Side-chain choices for a minibinder against an Eggerthellaceae PIN domain protein

This site on a PIN domain-containing protein from Eggerthellaceae mixes greasy and acidic side chains across helices and loops. A binder has to cover the hydrophobic surface without stripping water from charges it cannot pair. All structures and outcomes here are computed predictions, untested by experiment.

Target sequence: MNVLFDTNVIIDLWDSSEDFESSFQAVDIALHRGFGACITTPMAPSIVYLLSARKIMSKREAHAAFGKIMDMFELLDVTATDCRLAHEKGKGDFEDDLIAWAAYRHGVDFIVTRNKRDFAKSPVPALAPQEFADIYRPHDLEYETIDWPET

Starting 90-residue minibinder: MSEEAKKLKKEIRKLLKRLREVKREGGENARRQAFLIKFELYVIIKELFEKAKSPEEALEIVKEVMAELNGDLNAEERNVMKYAERRAEQ

Folding the sequences together gives this model.
């Protein structure tokens, strides 16, 4: 099974406390299941830019973080044919349509995104991070909400 | 064990110590810091499985470092251990 994680889900790993838990669990579950966890090549400059532009980390740290992302996620190529399909068949944001048609060509089974409506017309079904986690979490994987000390 | 595997073992040990420090100290960003350390552990463990002589050797190295930790494993450490166990089966 191959699962594509959209840009905001990847950024959530470093940023949002509200969205962090579900995004992290979705990625963590995909890795534990041995699923192909994927991003696409046009997402790369967006991820690197947004990590620093949103003040999450320095530009140097964002470059290093993307290296770790490539170590863990498969980076799928995107072609001129994907662009033509996104232009011809897309009805929304071109970036999301491009991701969806590239995912389709690569045989991706699900797109994990916080914005399912952006993928409503996608040839690849979309799941919210929590929906993906609820369906695929192994019963022995624990995400206790916690024993963290508050100071 | 190869020099590469020895270096990765030391990195895993260091990251597990940092994980316990972050959990003990707490604070506003402790949860996010702990999850980022887990992500680094997954990256290093994946590399360990690529560099070790066998999946069994890689798993044993992770078990050895986990055994050095004081007390019972916490949920985060158990999940890291489960990740390593699953990679050994692949």
């Amino acid at each position: 099974m191959n699962v594509l994680f959209d840009t905001n889900v990847i950024i959530d790993l470093w940023d949002s406390s509200e969205d962090f838990e579900s995004s992290f669990q979705a990625v963590d579950i995909a890795l534990h299941r041995g699923f192909g966890a994927c991003i696409t090549t046009p997402m790369a400059p967006s991820i690197v830019y947004l990590l620093s532009a949103r003040k999450i980390m320095s530009k140097r740290e964002a470059h290093a973080a993307f290296g770790k992302i490539m170590d863990m996620f498969e980076l799928l190529d995107v072609t001129a044919t994907d662009c033509r399909l996104a232009h011809e068949k897309g009805k929304g944001d071109f970036e999301d349509d491009l991701i969806a048609w590239a995912a389709y060509r690569h045989g991706v089974d699900f797109i994990v995104t916080r914005n399912k409506r952006d993928f409503a017309k996608s040839p690849v079904p979309a799941l919210a991070p929590q929906e993906f986690a609820d369906i695929y979490r192994p019963h022995d994987l624990e995400y206790e909400t916690i024993d963290w000390p508050e100071t | 064990m190869s020099e590469e595997a020895k270096k990765l073992k030391k990195e895993i040990r260091k990251l597990l110590k940092r994980l316990r420090e972050v959990k003990r100290e707490g604070g506003e960003n402790a949860r996010r810091q702990a999850f980022l350390i887990k992500f680094e552990l997954y990256v290093i463990i994946k590399e360990l499985f690529e560099k070790a002589k066998s999946p069994e050797e890689a798993l044993e190295i992770v078990k050895e470092v986990m055994a050095e930790l004081n007390g019972d494993l916490n949920a985060e450490e158990r999940n890291v251990m489960k990740y390593a166990e699953r990679r050994a089966e692949q």

Each mutant is built on and compared with the reference, meaning the best design so far. Swaps are always in the binder, and target residues are labelled as such.

The F39M+Y42F variant alters helix 2, where Phe39 rests on target Lys68, Met72 and Phe73, and Tyr42 touches target Met72 and hydrogen-bonds to target Asp28. Predicted binding is worse, so it is dropped. Met39 keeps only target Met72, and Phe42 moves to target Leu31. Losing the hydroxyl that pairs with the acid may be the cost.

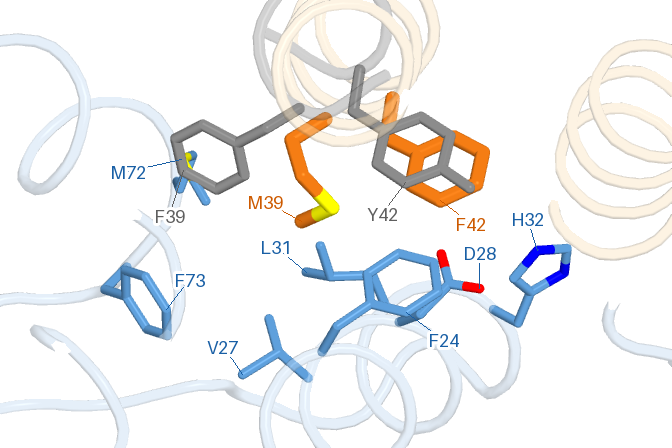
F39M+Y42F, with old side chains gray, new ones orange and target residues, including Asp28, Leu31 and Met72, blue. In every panel, a dashed line is a polar contact in that particular model; a bond that most other predictions lack is treated as absent in the text.

Let's talk about L36F+K38S+F39S. Leu36 touches target Trp14, Lys38 target Phe24, and Phe39 the patch around target Met72. Predicted binding hardly changes, and the reference stays. The binder shifts: Phe36 covers target Leu13, Trp14 and Met72, Ser39 keeps that methionine, and Ser38 has no lasting partner. Gains may offset losses.

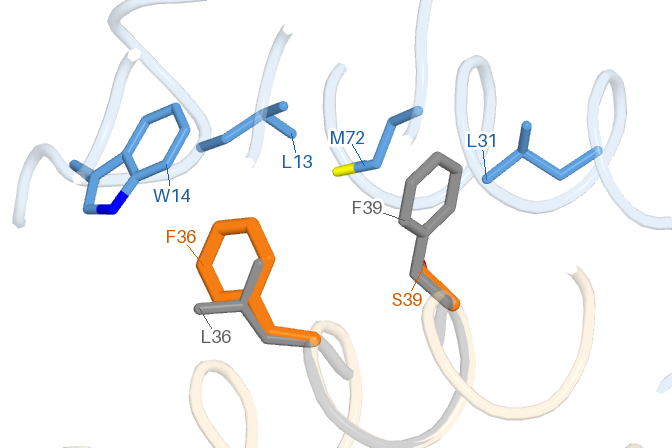
L36F+F39S near target Leu13, Trp14 and Met72, with the old binder superposed on the new pose.

Up for checking is R32M+A75P+N79H. Arg32 leans on target Trp14; in helix 4, Ala75 meets target Glu144, and Asn79 target His32, Leu141 and Glu142. Predicted affinity is up, making this the reference. Met32 spans target Leu13, Trp14 and Asp15, Pro75 keeps its partner, and His79 adds target Tyr143. Broader packing probably helps, though no swap is isolated.

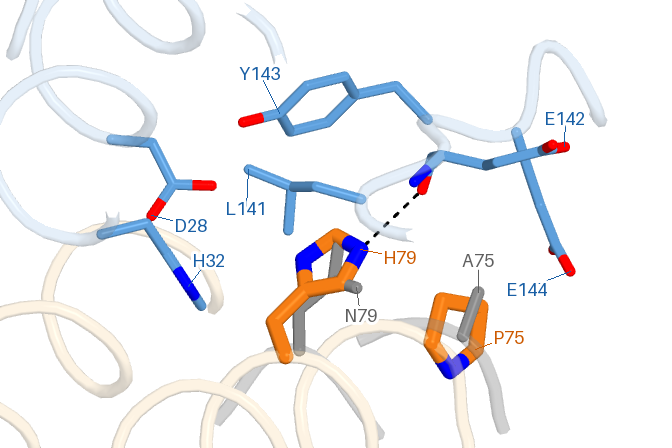
A75P+N79H beside target His32 and Leu141 through Glu144.

The K23R+E28K+R86E variant changes Lys23 in helix 1, against target Trp148, the unengaged Glu28 in helix 2, and Arg86 in helix 4, against target His32, Pro138 and Asp140. No gain or loss is predicted, so it is set aside. In a shifted pose, Arg23 keeps its contact, Lys28 finds none, and Glu86 retains only a hydrogen bond to target His32. The salt bridge to target Asp140 seems dispensable here.

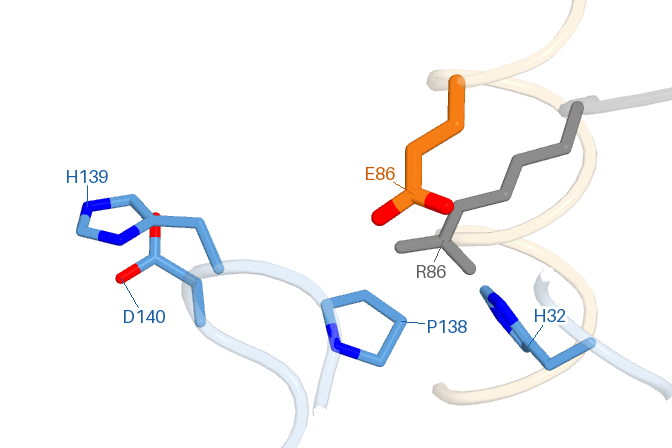
R86E near target His32, Pro138 and Asp140.

Consider E28K+R31I+F39L. Glu28 is free, Arg31 pairs with target Glu21 and touches target Glu144 and Trp148, and Phe39 now lies among target Phe24, Val27, Asp28, Leu31 and Met72. The swaps help predicted binding and carry forward. Lys28 reaches target Ser16, Trp148 and Pro149, Ile31 meets target Ile146 and Trp148, and Leu39 keeps most of its patch. Extra nonpolar contact with the target's tail may contribute.

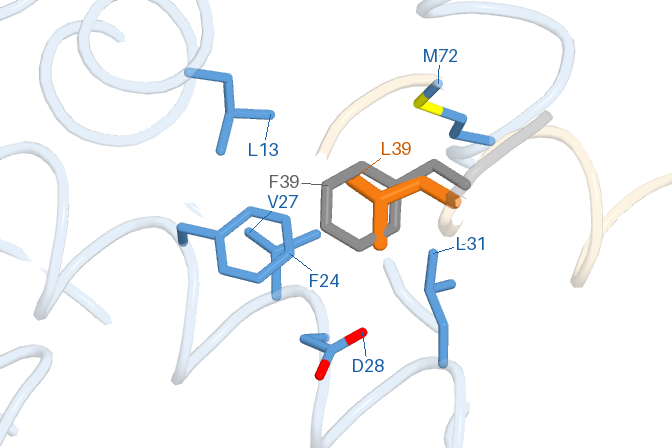
F39L among target Phe24, Asp28, Leu31 and Met72.

The check on K28V+L39W+P75H involves Lys28 at the target's tail, Leu39 by target Phe24 and Met72, and Pro75 on target Glu144. Predicted affinity is sharply down; the reference holds. Val28 keeps only target Trp148, while His75 keeps its partner. Trp39 gains contacts, including a hydrogen bond to target Asp28, but binder Glu40, Tyr42 and Val43 lose some, suggesting that the indole crowds them.

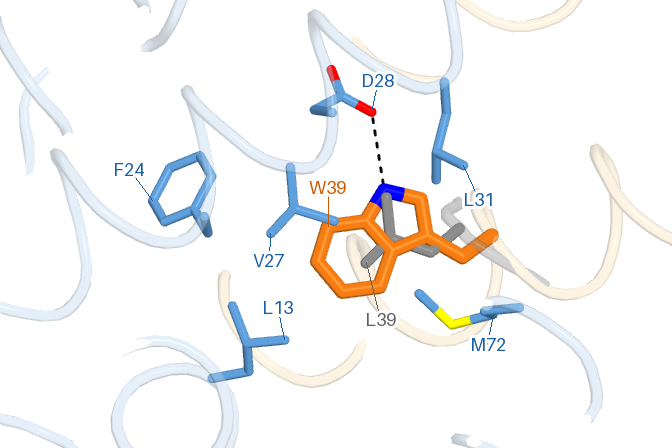
L39W among target Leu13, Phe24, Asp28 and Met72.

The K28E+V43P+N74V variant replaces Lys28 on the target's tail, Val43 on target Asp71 and Met72, and the unengaged loop residue Asn74. It is expected to bind worse and is dropped. Glu28 and Val74 have no stable partners, and Pro43 keeps only target Asp71. Proline may also strain helix 2.

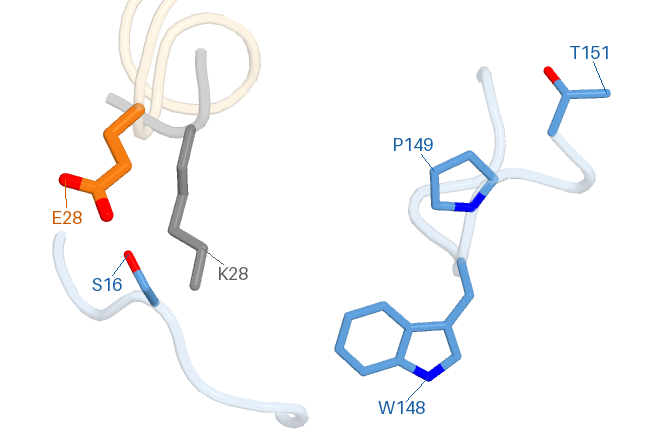
K28E near target Ser16, Trp148 and Pro149.

Let's look at L36M+K82L+R86K. Leu36 touches target Trp14, Lys82 target Asp140, and Arg86 target His32, Pro138 and Asp140. Modelled binding improves, giving a new reference. Met36 adds target Met72, Leu82 adds target His32 and Leu141, and Lys86 keeps just the salt bridge. Wider nonpolar coverage from both helices is a plausible reason.

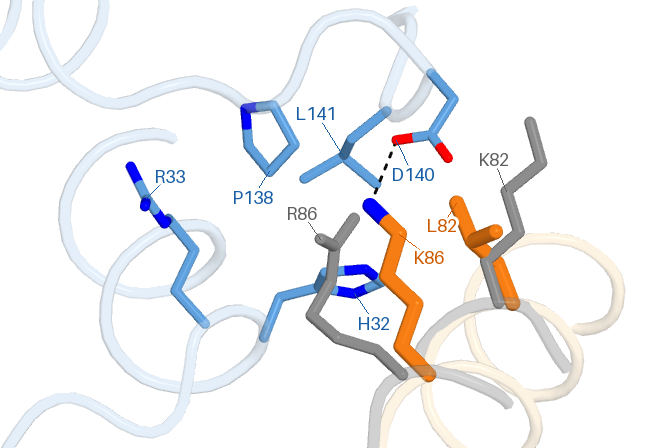
K82L+R86K beside target His32, Asp140 and Leu141.

Under review in F35G+E47R are two helix 2 residues: Phe35, against target Phe20, Phe24 and Ile146, and Glu47, which has no partner. Predicted affinity is up, and both swaps stay. Gly35 only grazes target Phe24, while Arg47 forms a salt bridge with target Asp71. That pairing may outweigh the lost packing; the contacts don't show whether glycine itself helps.

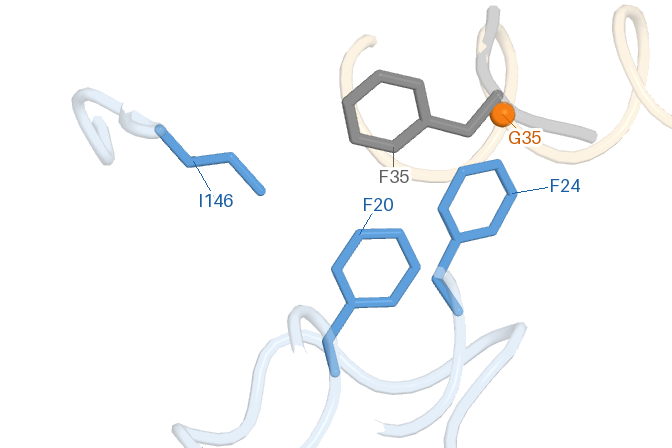
F35G opposite target Phe20, Phe24 and Ile146.

The E40R+H79Q+L82H variant changes Glu40, paired with target Lys68; His79, along target Leu141 through Tyr143; and Leu82, on target His32 and Asp140. Predicted binding is far worse, so it goes. Arg40 puts a positive charge beside that lysine, Gln79 keeps only target Leu141, and His82 merely brushes target Asp140. Repulsion and a looser hold on the loop probably combine.

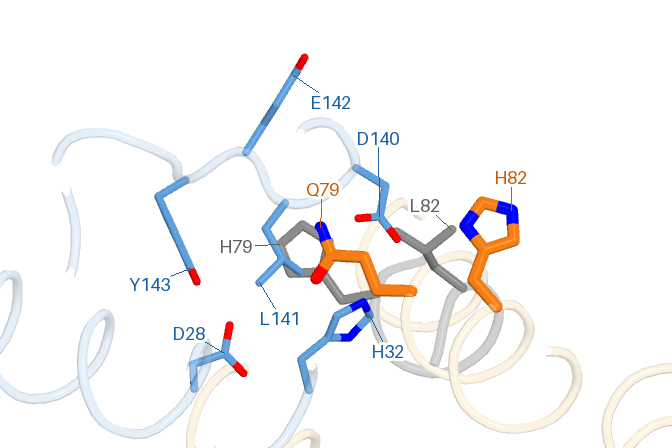
H79Q+L82H near target His32 and Asp140 through Tyr143.

Now take I31R+L82K+K86R. Ile31 touches target Ile146 and Trp148, while Leu82 and Lys86 both meet target His32 and Asp140. Expected binding is about the same, leaving the reference in place. Arg31 regains target Glu21, Lys82 loses target His32, and Arg86 adds target Pro138 but nears the target's positive Arg33. These trades may cancel.

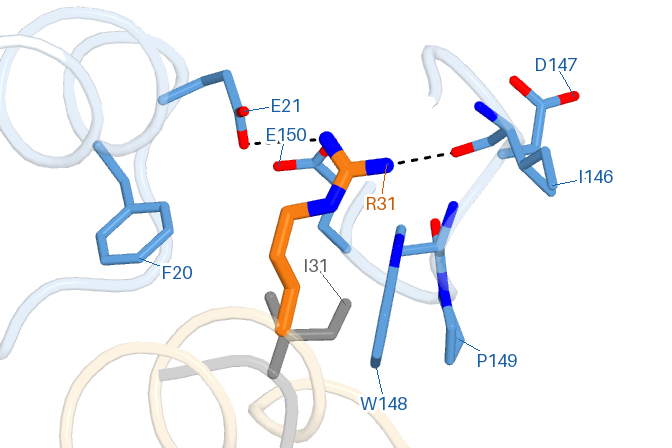
I31R near target Phe20, Glu21, Ile146 and Trp148.

Checking K28P+M36L+L82K starts from Lys28 on target Pro149, Met36 on target Leu13, Trp14 and Met72, and Leu82 on target His32 and Asp140. Predicted affinity is down, and the mutant is discarded. Pro28 adds target Trp148, but Leu36 misses target Met72 and Lys82 hardly reaches its partners. Lys82 is tolerated in the previous mutant, so suspicion leans toward the other swaps.

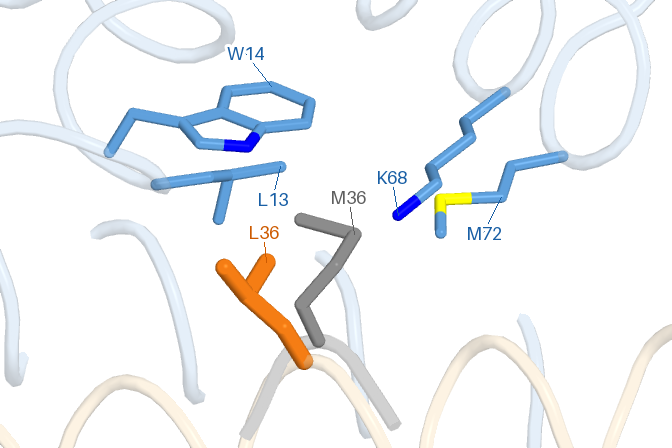
M36L beside target Leu13, Trp14 and Met72.

The R47K+L82P variant replaces Arg47, paired with target Asp71, and Leu82, on target His32 and Asp140. It is dropped, with much weaker predicted binding. Both new residues only skim those partners. Lysine's shorter reach and proline's disruption of helix 4 could each be responsible.

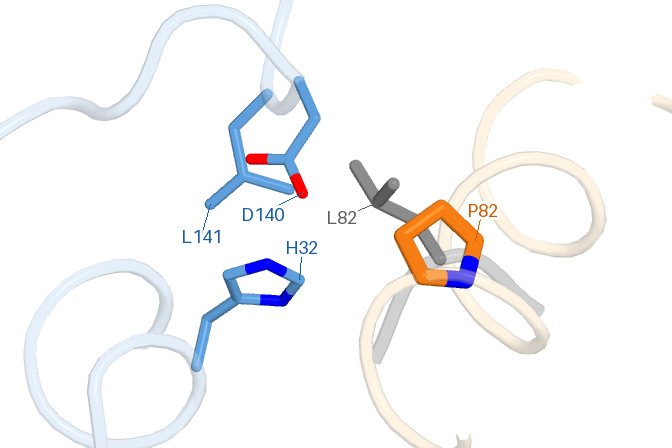
L82P near target His32, Asp140 and Leu141.

Let's talk about P75E+L82Y. Pro75 rests on target Glu144, and Leu82 on target His32 and Asp140. Computed binding barely moves, so the reference stands. Glu75 hydrogen-bonds to the backbone of target Glu144 while approaching its negative charge, perhaps an even trade. Tyr82 keeps only target Asp140.

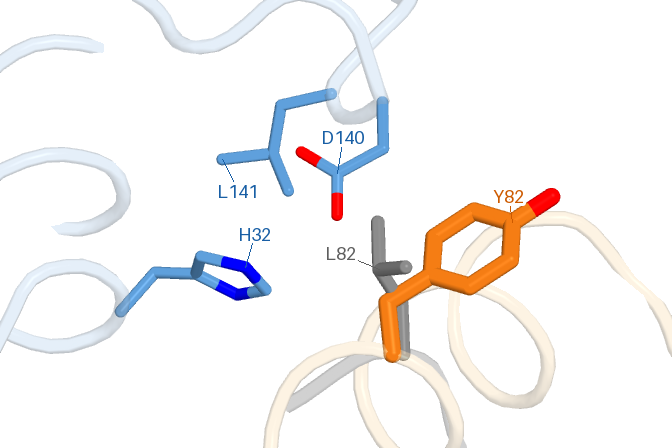
L82Y near target His32, Asp140 and Leu141.

Up for inspection is K28R+M32F+K86R. Lys28 touches target Pro149, Met32 target Trp14 through Ser16 and Phe20, and Lys86 target His32 and Asp140. Predicted affinity is flat, and nothing carries forward. Arg28 hydrogen-bonds to target Ser17 and Pro149, Phe32 trades target Ser16 for Trp148, and Arg86 adds target Pro138. The contacts don't explain the lack of gain.

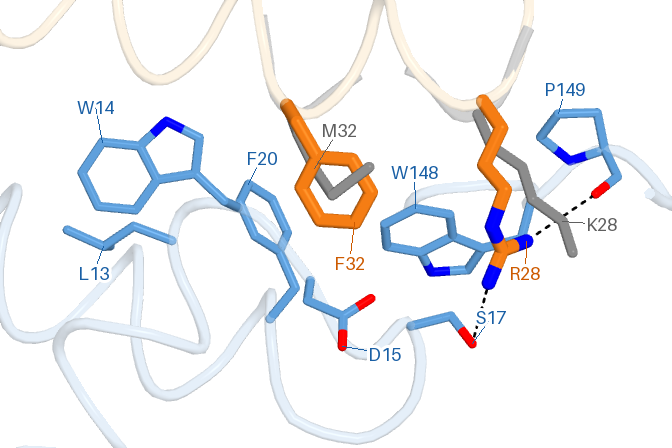
K28R+M32F among target Trp14, Ser17, Trp148 and Pro149.

The E40T+V43I+Y83I variant changes Glu40, paired with target Lys68; Val43, on target Asp71 and Met72; and Tyr83, on target His32. It is predicted to bind far worse and is dropped. Both isoleucines keep those neighbours, but Thr40 scarcely reaches the lysine. The missing salt bridge is the likeliest cause, though altered shape could contribute.

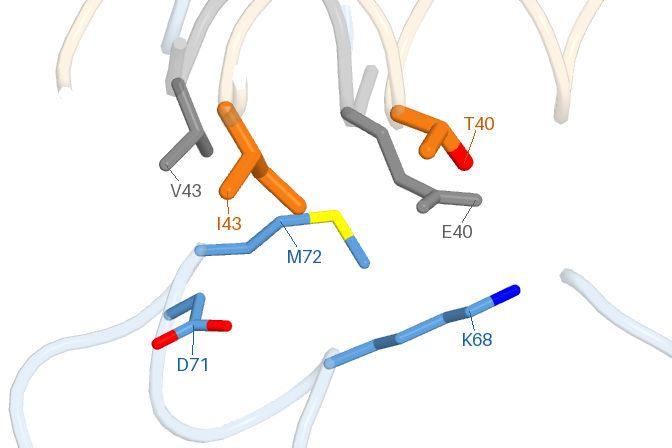
E40T+V43I beside target Lys68, Asp71 and Met72.

The best design overall combines R32M+A75P+N79H, E28K+R31I+F39L, L36M+K82L+R86K and F35G+E47R. Its predicted binding is far better than the starting design's, and its interface is modelled with confidence.

Final sequence: MSEEAKKLKKEIRKLLKRLREVKREGGKNAIMQAGMIKLELYVIIKRLFEKAKSPEEALEIVKEVMAELNGDLNPEERHVMLYAEKRAEQ

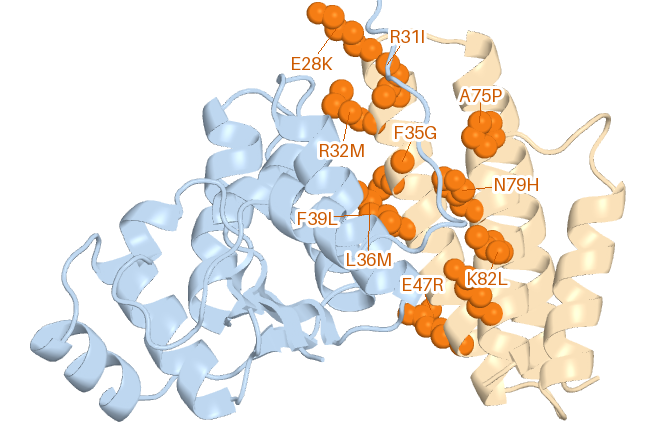
The final complex, with the target pale blue, the binder pale orange and side chains that differ from the start as orange spheres.

Since every mutant combines swaps, advice on single positions is inference. The predictions favor flexible or medium-sized hydrophobic residues along helix 2: Met32 and Met36 around target Trp14, Leu39 among target Phe24, Leu31 and Met72, and Val43 beside that methionine. Around them they favor matched polar partners: Glu40 for target Lys68, Arg47 for target Asp71, and Lys38 and Tyr42 for target Asp28. Lysine or arginine at binder position 28, and isoleucine or arginine at 31, suit the target's tail.

On helix 4, they favor His79 along target Leu141 through Tyr143, with Leu82 and Tyr83 by target His32. Binder position 82 also tolerates lysine or tyrosine, and 86 accepts either charge. They argue against tryptophan at binder position 39, proline at 43 or 82, and giving up the acid at 40, the hydroxyl at 42 or the arginine at 47.